Designing a minibinder for shikimate kinase

How can a small protein hold on to a patch that is both oily and charged? This site on shikimate kinase from an Actinomycetes bacterium mixes aromatic and aliphatic side chains, which favor burial, with acids and bases, which need water or a polar partner.

Target sequence: MSASSSLVLVGLMGAGKSSVAAELANKASLRHLDTDRMIEASTGASVADLFAAEGEEAFRSLEFVALKEALASKERVVISTGGGIVTHDDARLLLEEHAPVVFLDVSVPVALERIGENAHERPLLGEDPFFSLTVLDRHRRLFYERVADLTMNVDEKSVEEIADQILERVGSSS

Starting binder, 79 residues: MSLSDLSVEELVELVRNVPADGLPVLMKEALRNFTDDEADAVARLLKANASSEAMELMIHVAENPEEMREVLKESEARQ

The predicted pose of the binder on its target:
Amino acid sequence: MSASSSLVLVGLMGAGKSSVAAELANKASLRHLDTDRMIEASTGASVADLFAAEGEEAFRSLEFVALKEALASKERVVISTGGGIVTHDDARLLLEEHAPVVFLDVSVPVALERIGENAHERPLLGEDPFFSLTVLDRHRRLFYERVADLTMNVDEKSVEEIADQILERVGSSS
Amino acid sequence: MSLSDLSVEELVELVRNVPADGLPVLMKEALRNFTDDEADAVARLLKANASSEAMELMIHVAENPEEMREVLKESEARQ
């Protein structure tokens, strides 16, 4: 049973999950589903506003529902997820059972450069994004590693290079 | 009102109620103002009530104070 499996991207904010997923989807002629955009479409509010207004636990539950819906897609898709999805226990179990899950491994300095001047507006980063993102990275790293079937370092690679390397590793065995 | 005036129990209560963008301030104040024994007490109290990543991040900081103080020094040097 070589049922085609949707690709799921996980990783820290600033790793390029959405951009890489879009490039993968384009190269593979698949649709791209982004869990944050799914949440925004279903609720009518931005994910930043939802996190601030409803709190972390409620937001992670919305992420879990979005992930389940994306994985239930009848067609093969590329799924980009929020950086905190792996902290939800049931979402993590679901990801551990799924293949392929790709961890986009970014260093903190590169992630900050890619996030840009809006870093302080992200939940959990605040006024010292380097400190906060380092704490997040150290807390979440084992979760990303547990769910991943493939780890891809992204620090010195373009979105296109990352997508090509992912397809080389996973696309030939569909 | 300075966060350095807070007891361990008061800090735990603040972590429980702080918005996400305030958490880094609390983590840094704990690293600056609490001994390793006090950081351990914070970790134990938060673990009894852990229900969010925000609390788990504070627990991580409190369990690893030497490592996290080095990260704080690096962060301050970048500013």
């Amino acid at each position: 049973m070589s049922a085609s499996s949707s690709l799921v991207l996980v990783g820290l904010m600033g790793a390029g999950k959405s951009s890489v997923a879009a490039e993968l989807a384009n190269k593979a002629s698949l649709r791209h589903l982004d869990t944050d955009r799914m949440i925004e479409a279903s609720t009518g509010a931005s994910v930043a506003d939802l996190f601030a207004a409803e709190g972390e636990e409620a937001f992670r539950s919305l992420e879990f529902v979005a992930l389940k819906e994306a994985l239930a897609s009848k067609e093969r898709v590329v799924i980009s997820t929020g950086g905190g999805i792996v902290t939800h226990d049931d979402a993590r179990l679901l990801l551990e059972e799924h293949a392929p899950v790709v961890f986009l491994d970014v260093s903190v300095p590169v992630a900050l450069e890619r996030i840009g001047e809006n870093a302080h507006e992200r939940p959990l980063l605040g006024e010292d994004p380097f400190f906060s993102l380092t704490v997040l990275d150290r807390h979440r790293r084992l979760f990303y590693e547990r769910v991943a079937d493939l780890t891809m370092n992204v620090d010195e690679k373009s979105v296109e290079e990352i997508a090509d390397q992912i397809l080389e590793r996973v696309g030939s065995s569909s | 009102m300075s966060l350095s005036d807070l007891s361990v129990e008061e800090l735990v209560e603040l972590v429980r109620n702080v918005p996400a963008d305030g958490l880094p301030v609390l983590m840094k104040e704990a690293l600056r103002n609490f001994t390793d024994d006090e950081a351990d007490a914070v970790a134990r109290l938060l673990k009894a009530n852990a229900s969010s990543e925000a609390m788990e991040l504070m627990i991580h900081v409190a369990e690893n104070p030497e490592e996290m103080r080095e990260v704080l020094k690096e962060s301050e040097a970048r500013q």

Binder helices 2, 4 and 5 face the target's helical Phe130, Phe131, Val135, Arg138 and His139, with Asp128 on a neighboring loop. Each step applies its swaps to the current lead, the best binder so far. All structures and binding effects here come from computation, not measurement.

Step 1. What does V8P do in binder helix 1? Result: Predicted binding is about the same. Neither valine nor proline steadily touches the target, and the strain proline can put on a helix seems to matter little here. The starting design remains the lead.

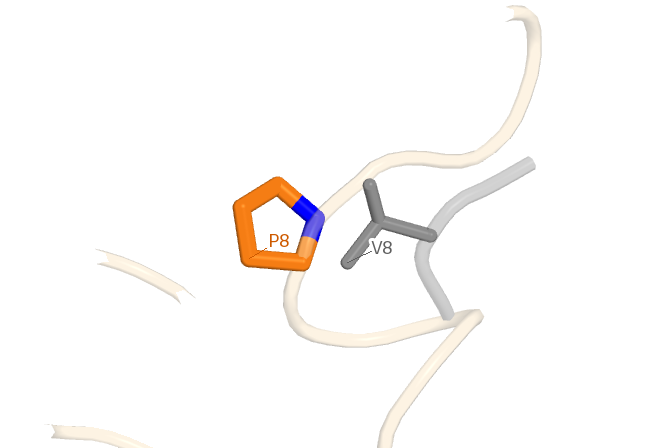
V8P, with no target residue near enough to draw; close-ups show old side chains in gray, new ones in orange and target residues in blue. Only one of the repeated predictions is pictured each time, with dashes for its possible hydrogen bonds; the discussion ignores those that don't recur across predictions.

Step 2. How does S51T+E56Q+K73E fare, spanning a binder loop and helices 4 and 5? Result: It is predicted to bind better and becomes the lead. Ser51 grazed the target's Glu57, while Thr51 makes no steady contact, and position 73 makes none before or after. Binder Gln56 keeps the glutamate's hydrogen bond and packing with target His139. The contacts do not explain the gain, and this step cannot apportion credit.

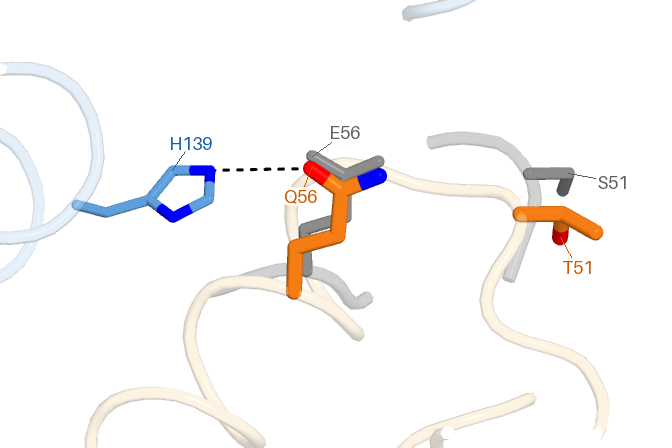
E56Q and S51T, with target His139.

Step 3. What happens with Q79R at the binder's tail? Result: Predicted affinity is essentially unchanged, so Gln79 stays. Its hydrogen bond to target Asp128 becomes a salt bridge, and binder His60 replaces Gln56 in packing against target His139. A charge pair on a chain end may be too mobile to add much.

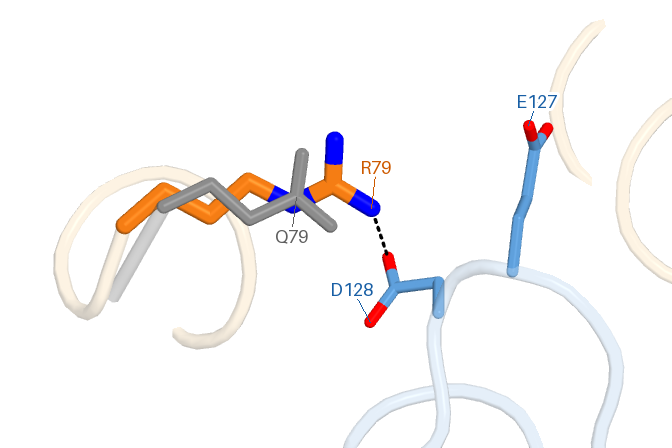
Q79R, with target Glu127 and Asp128.

Step 4. What about L31F in helix 2? Result: Predicted binding is far weaker, and the swap is dropped. Leu31 rests against target Phe131, whereas the variant cannot be placed reliably on the target. A rigid ring probably needs more room than the leucine occupies.

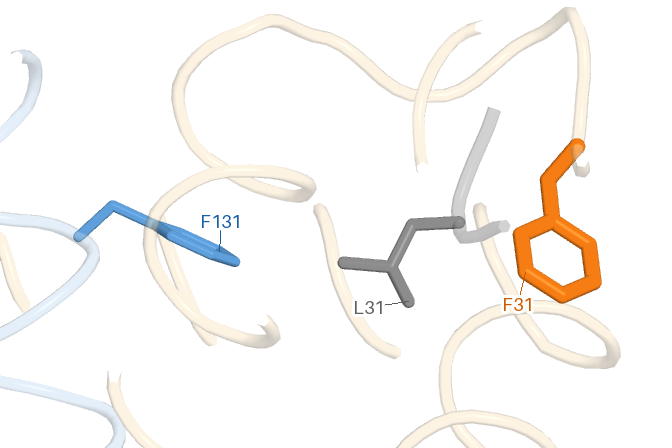
L31F overlaid on the lead's pose, with target Phe131.

Step 5. What follows from E53R in helix 4? Result: The variant is predicted to bind much worse, with an uncertain pose, and is set aside. Glu53 forms salt bridges with target Arg60 and Arg140, packs against His139, and makes a backbone hydrogen bond to the target's Glu56 despite their like charges. Arginine may be too bulky here, and its charge may be unwelcome beside two others.

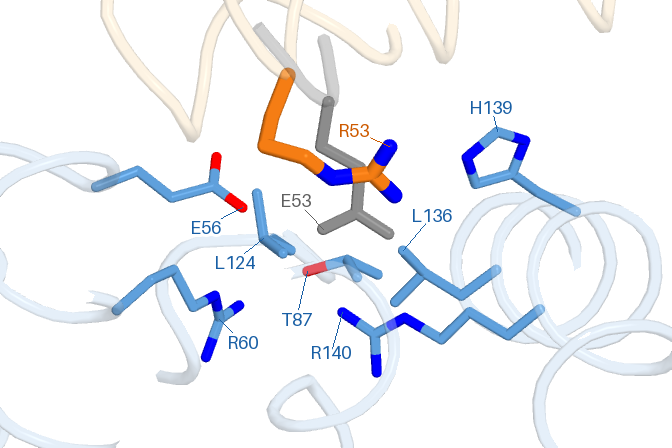
E53R, with target Glu56, Arg60, His139 and Arg140.

Step 6. How does Q79K compare at the tail? Result: Predicted affinity holds level, and the lead stands. Lysine, like arginine, turns the hydrogen bond with target Asp128 into a salt bridge. Binder Glu76 now lies near that same acid, perhaps offsetting any benefit, and Gln56 stops packing against target His139.

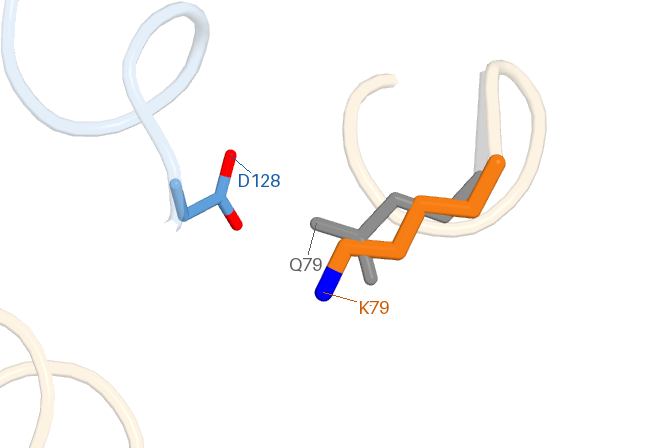
Q79K, with target Asp128.

Step 7. What does K28L+E67M+R78K do across helices 2 and 5? Result: Predicted affinity is far lower, no dependable pose emerges, and nothing is kept. In the lead, Lys28 pairs with target Asp128 and leans on Phe131, Glu67 pairs with Arg138, and Arg78 lies against Phe130. Removing two salt bridges is a plausible cause, though no swap is tested alone.

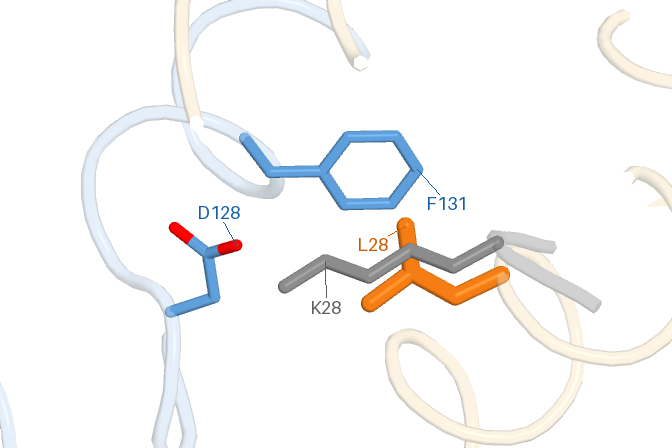
K28L, with target Asp128 and Phe131.

Step 8. And D21A+E53M+Q79E, in helix 2, helix 4 and the tail? Result: This combination is predicted to bind far worse and is discarded, its placement unresolved. Asp21 only brushed target Pro123. Methionine puts another long side chain at 53, and Glu79 puts an acid where glutamine hydrogen-bonded to target Asp128. Either could contribute.

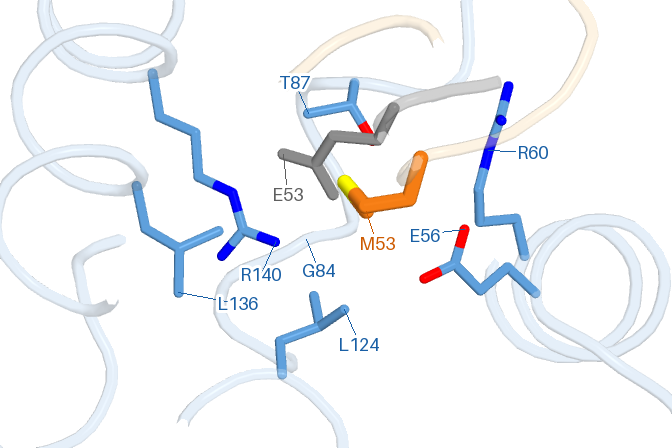
E53M, with target Glu56, Arg60, Leu136 and Arg140.

Step 9. What comes of M27F in helix 2? Result: Predicted binding weakens sharply, so Met27 stays. It lies against target Phe131 and Val135, while the phenylalanine variant has no trustworthy pose. A flexible chain can probably follow this surface where a flat ring cannot.

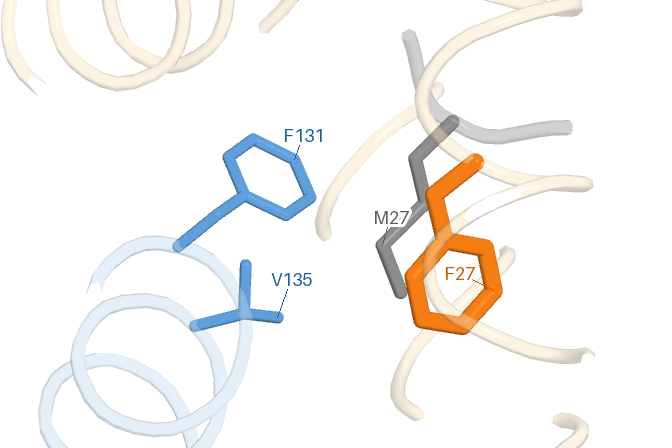
M27F, with target Phe131 and Val135.

Step 10. How does L72A fare in helix 5? Result: Predicted affinity is much lower, and Leu72 is retained. Alanine still touches target Phe131, but a methyl group presumably covers less of the ring. Elsewhere, binder Ala20 meets target Pro123, and Gln79 loses its hydrogen bond to Asp128.

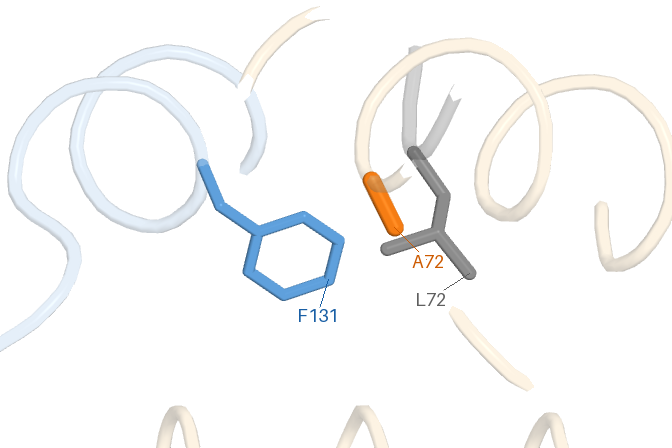
L72A, with target Phe131.

Step 11. What does T51S, restoring the original loop residue, do? Result: It is predicted to bind worse, so Thr51 stays. Neither residue steadily touches the target, so any explanation is indirect, perhaps involving loop shape. This isolated reversal suggests that threonine contributed to the gain in step 2.

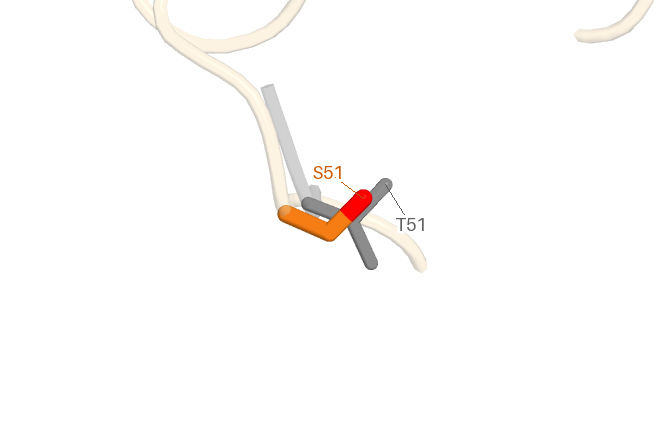
T51S, with no target residue near enough to draw.

Step 12. What about E53Y+Q56I+E74A in helices 4 and 5? Result: Predicted binding is much weaker, the pose is in doubt, and the lead is unchanged. Tyrosine adds bulk at 53, isoleucine cannot reproduce Gln56's side-chain hydrogen bonding to target His139, and alanine shortens a residue that lay against Phe130. Their effects cannot be separated.

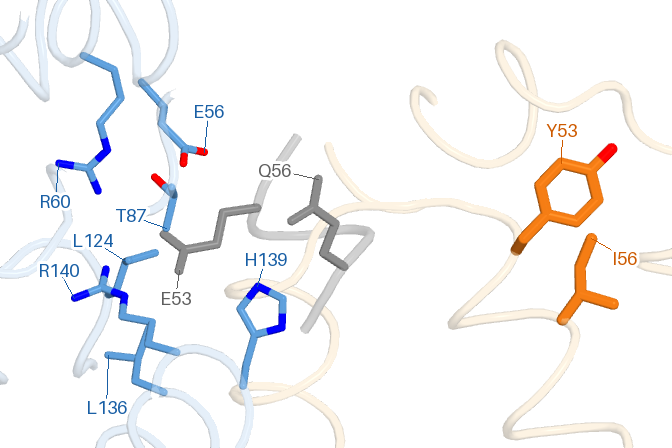
E53Y and Q56I overlaid on the lead's pose, with target Glu56, Arg60, His139 and Arg140.

Step 13. What happens with E66G in helix 5? Result: Predicted affinity is higher, making this the new lead. Position 66 has no steady target contact either way, but binder His60 takes over from Gln56 in packing against target His139. That exchange also occurred in step 3 without benefit, so the contacts leave the gain unexplained.

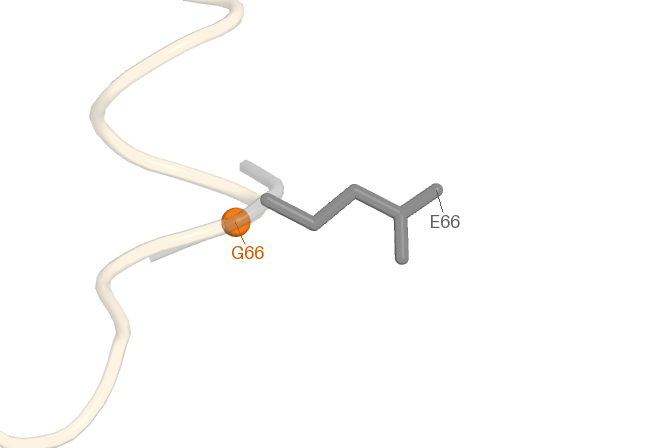
E66G, with no target residue near enough to draw.

Step 14. How does E53P fare in helix 4? Result: Predicted binding is stronger, and the swap is carried forward. Proline gives up the salt bridges to target Arg60 and Arg140 and the backbone hydrogen bond, packing instead against the target's Glu56 and Glu57. Binder Leu57 also loses contact with target Leu124 and Val135. The compact ring may steady the backbone while removing repulsion from target Glu56. Lost salt bridges alone therefore seem not to explain the earlier outcomes at 53.

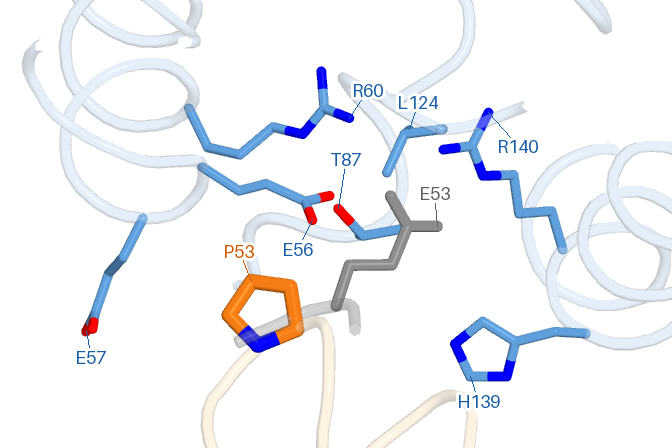
E53P, with target Glu56, Glu57, Arg60 and Arg140.

Step 15. What does S75W do in helix 5? Result: The variant is predicted to bind much worse, with no convincing placement, and is dropped. Ser75 hydrogen-bonds to target Asp128 while tucked against Phe130 and Phe131. Tryptophan removes the hydroxyl and probably overfills the space.

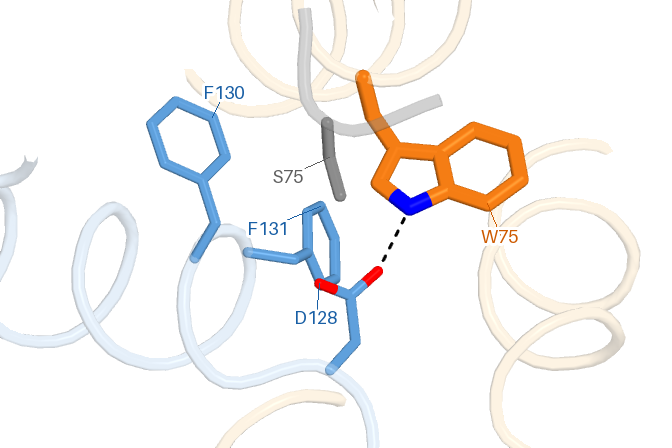
S75W, with target Asp128, Phe130 and Phe131.

Step 16. And E74W, one residue along? Result: Predicted affinity falls steeply, so Glu74 stays. Tryptophan packs against target Phe130 as glutamate did, but binder Val61 loses touch with target Val135. The large ring may shift the binder off its seat.

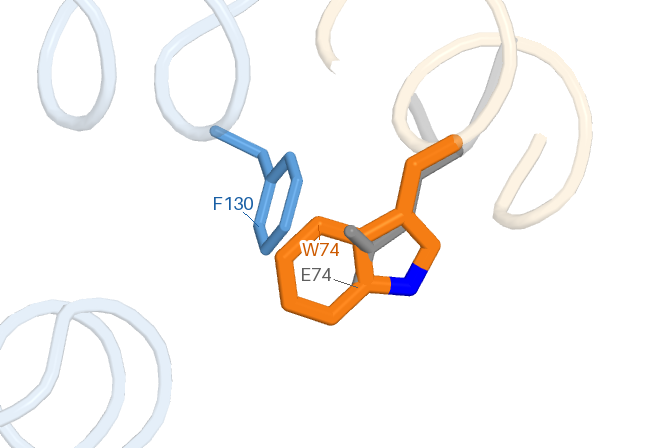
E74W, with target Phe130.

Step 17. What follows from L57F in helix 4? Result: Predicted binding is far weaker, and Leu57 remains. It fits against target Leu136 and His139, whereas the variant's position is unreliable. The ring's shape may not suit this spot.

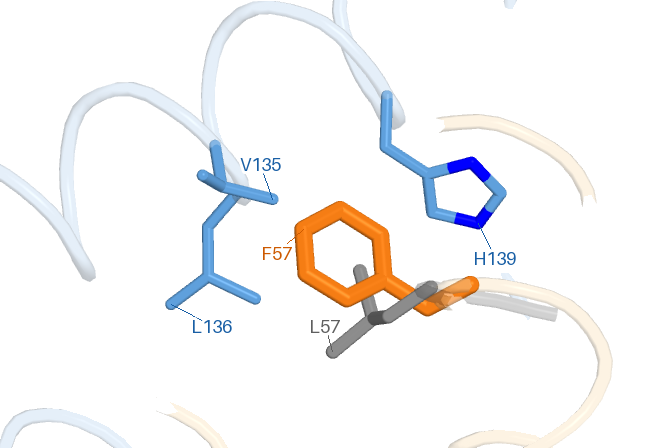
L57F overlaid on the lead's pose, with target Val135, Leu136 and His139.

Step 18. How does L57M+V71I+R78K fare in helices 4 and 5? Result: It is predicted to bind far worse and is not kept. Met57 adds target Val135 to leucine's contacts, Ile71 adds Arg138 to valine's Phe131 and Thr134, and Lys78 still meets Phe130. However, binder Val61 leaves Val135 and Glu67 stops packing against Arg138. The new contacts may displace better ones, but no single swap can be blamed.

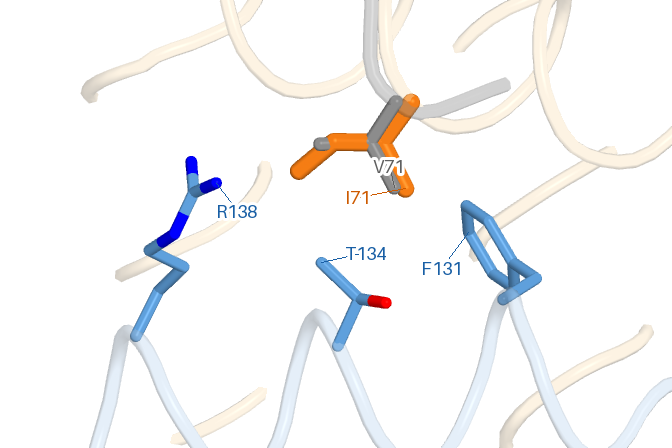
V71I, with target Phe131, Thr134 and Arg138.

The best design is the lead from step 14, carrying S51T+E53P+E56Q+E66G+K73E. It is predicted to bind far better than the start, with a confidently modelled interface.

Final sequence: MSLSDLSVEELVELVRNVPADGLPVLMKEALRNFTDDEADAVARLLKANATSPAMQLMIHVAENPGEMREVLEESEARQ

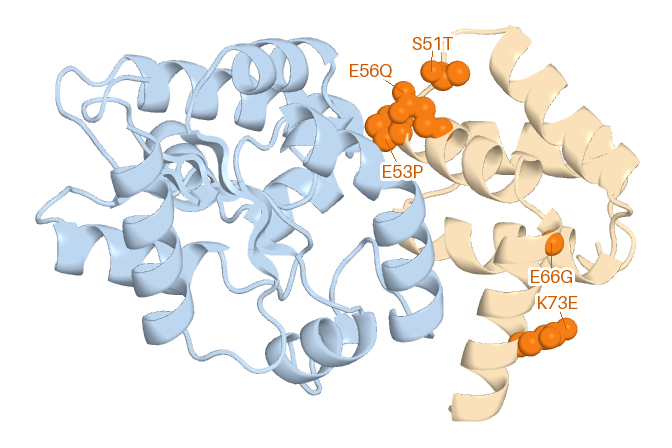
The final complex, with the target pale blue, the binder pale orange and side chains that differ from the start as orange spheres.

What does this target want? The predictions favor a closely fitted, nonaromatic hydrophobic core: binder Met27, Leu31, Val71 and Leu72 around target Phe131, Met27 and Val61 on Val135, and Leu57 against Leu136 and His139. Around it, binder Lys28 and the small, polar Ser75 engage target Asp128, Glu67 pairs with Arg138 beside Met68, His60 lies against Arg138 and His139, and the long chains of Glu74 and Arg78 cover Phe130.

They also favor compact proline at binder position 53 and, without steady target contact, threonine at 51 and glycine at 66. Positive charge at 79 brings no predicted gain. The changes they disfavor are aromatic rings at 27, 31, 57, 74 or 75, shrinking Leu72 to alanine, arginine at 53 and, on evidence from combined swaps only, other large residues at 53 or removing the charges at 28 and 67.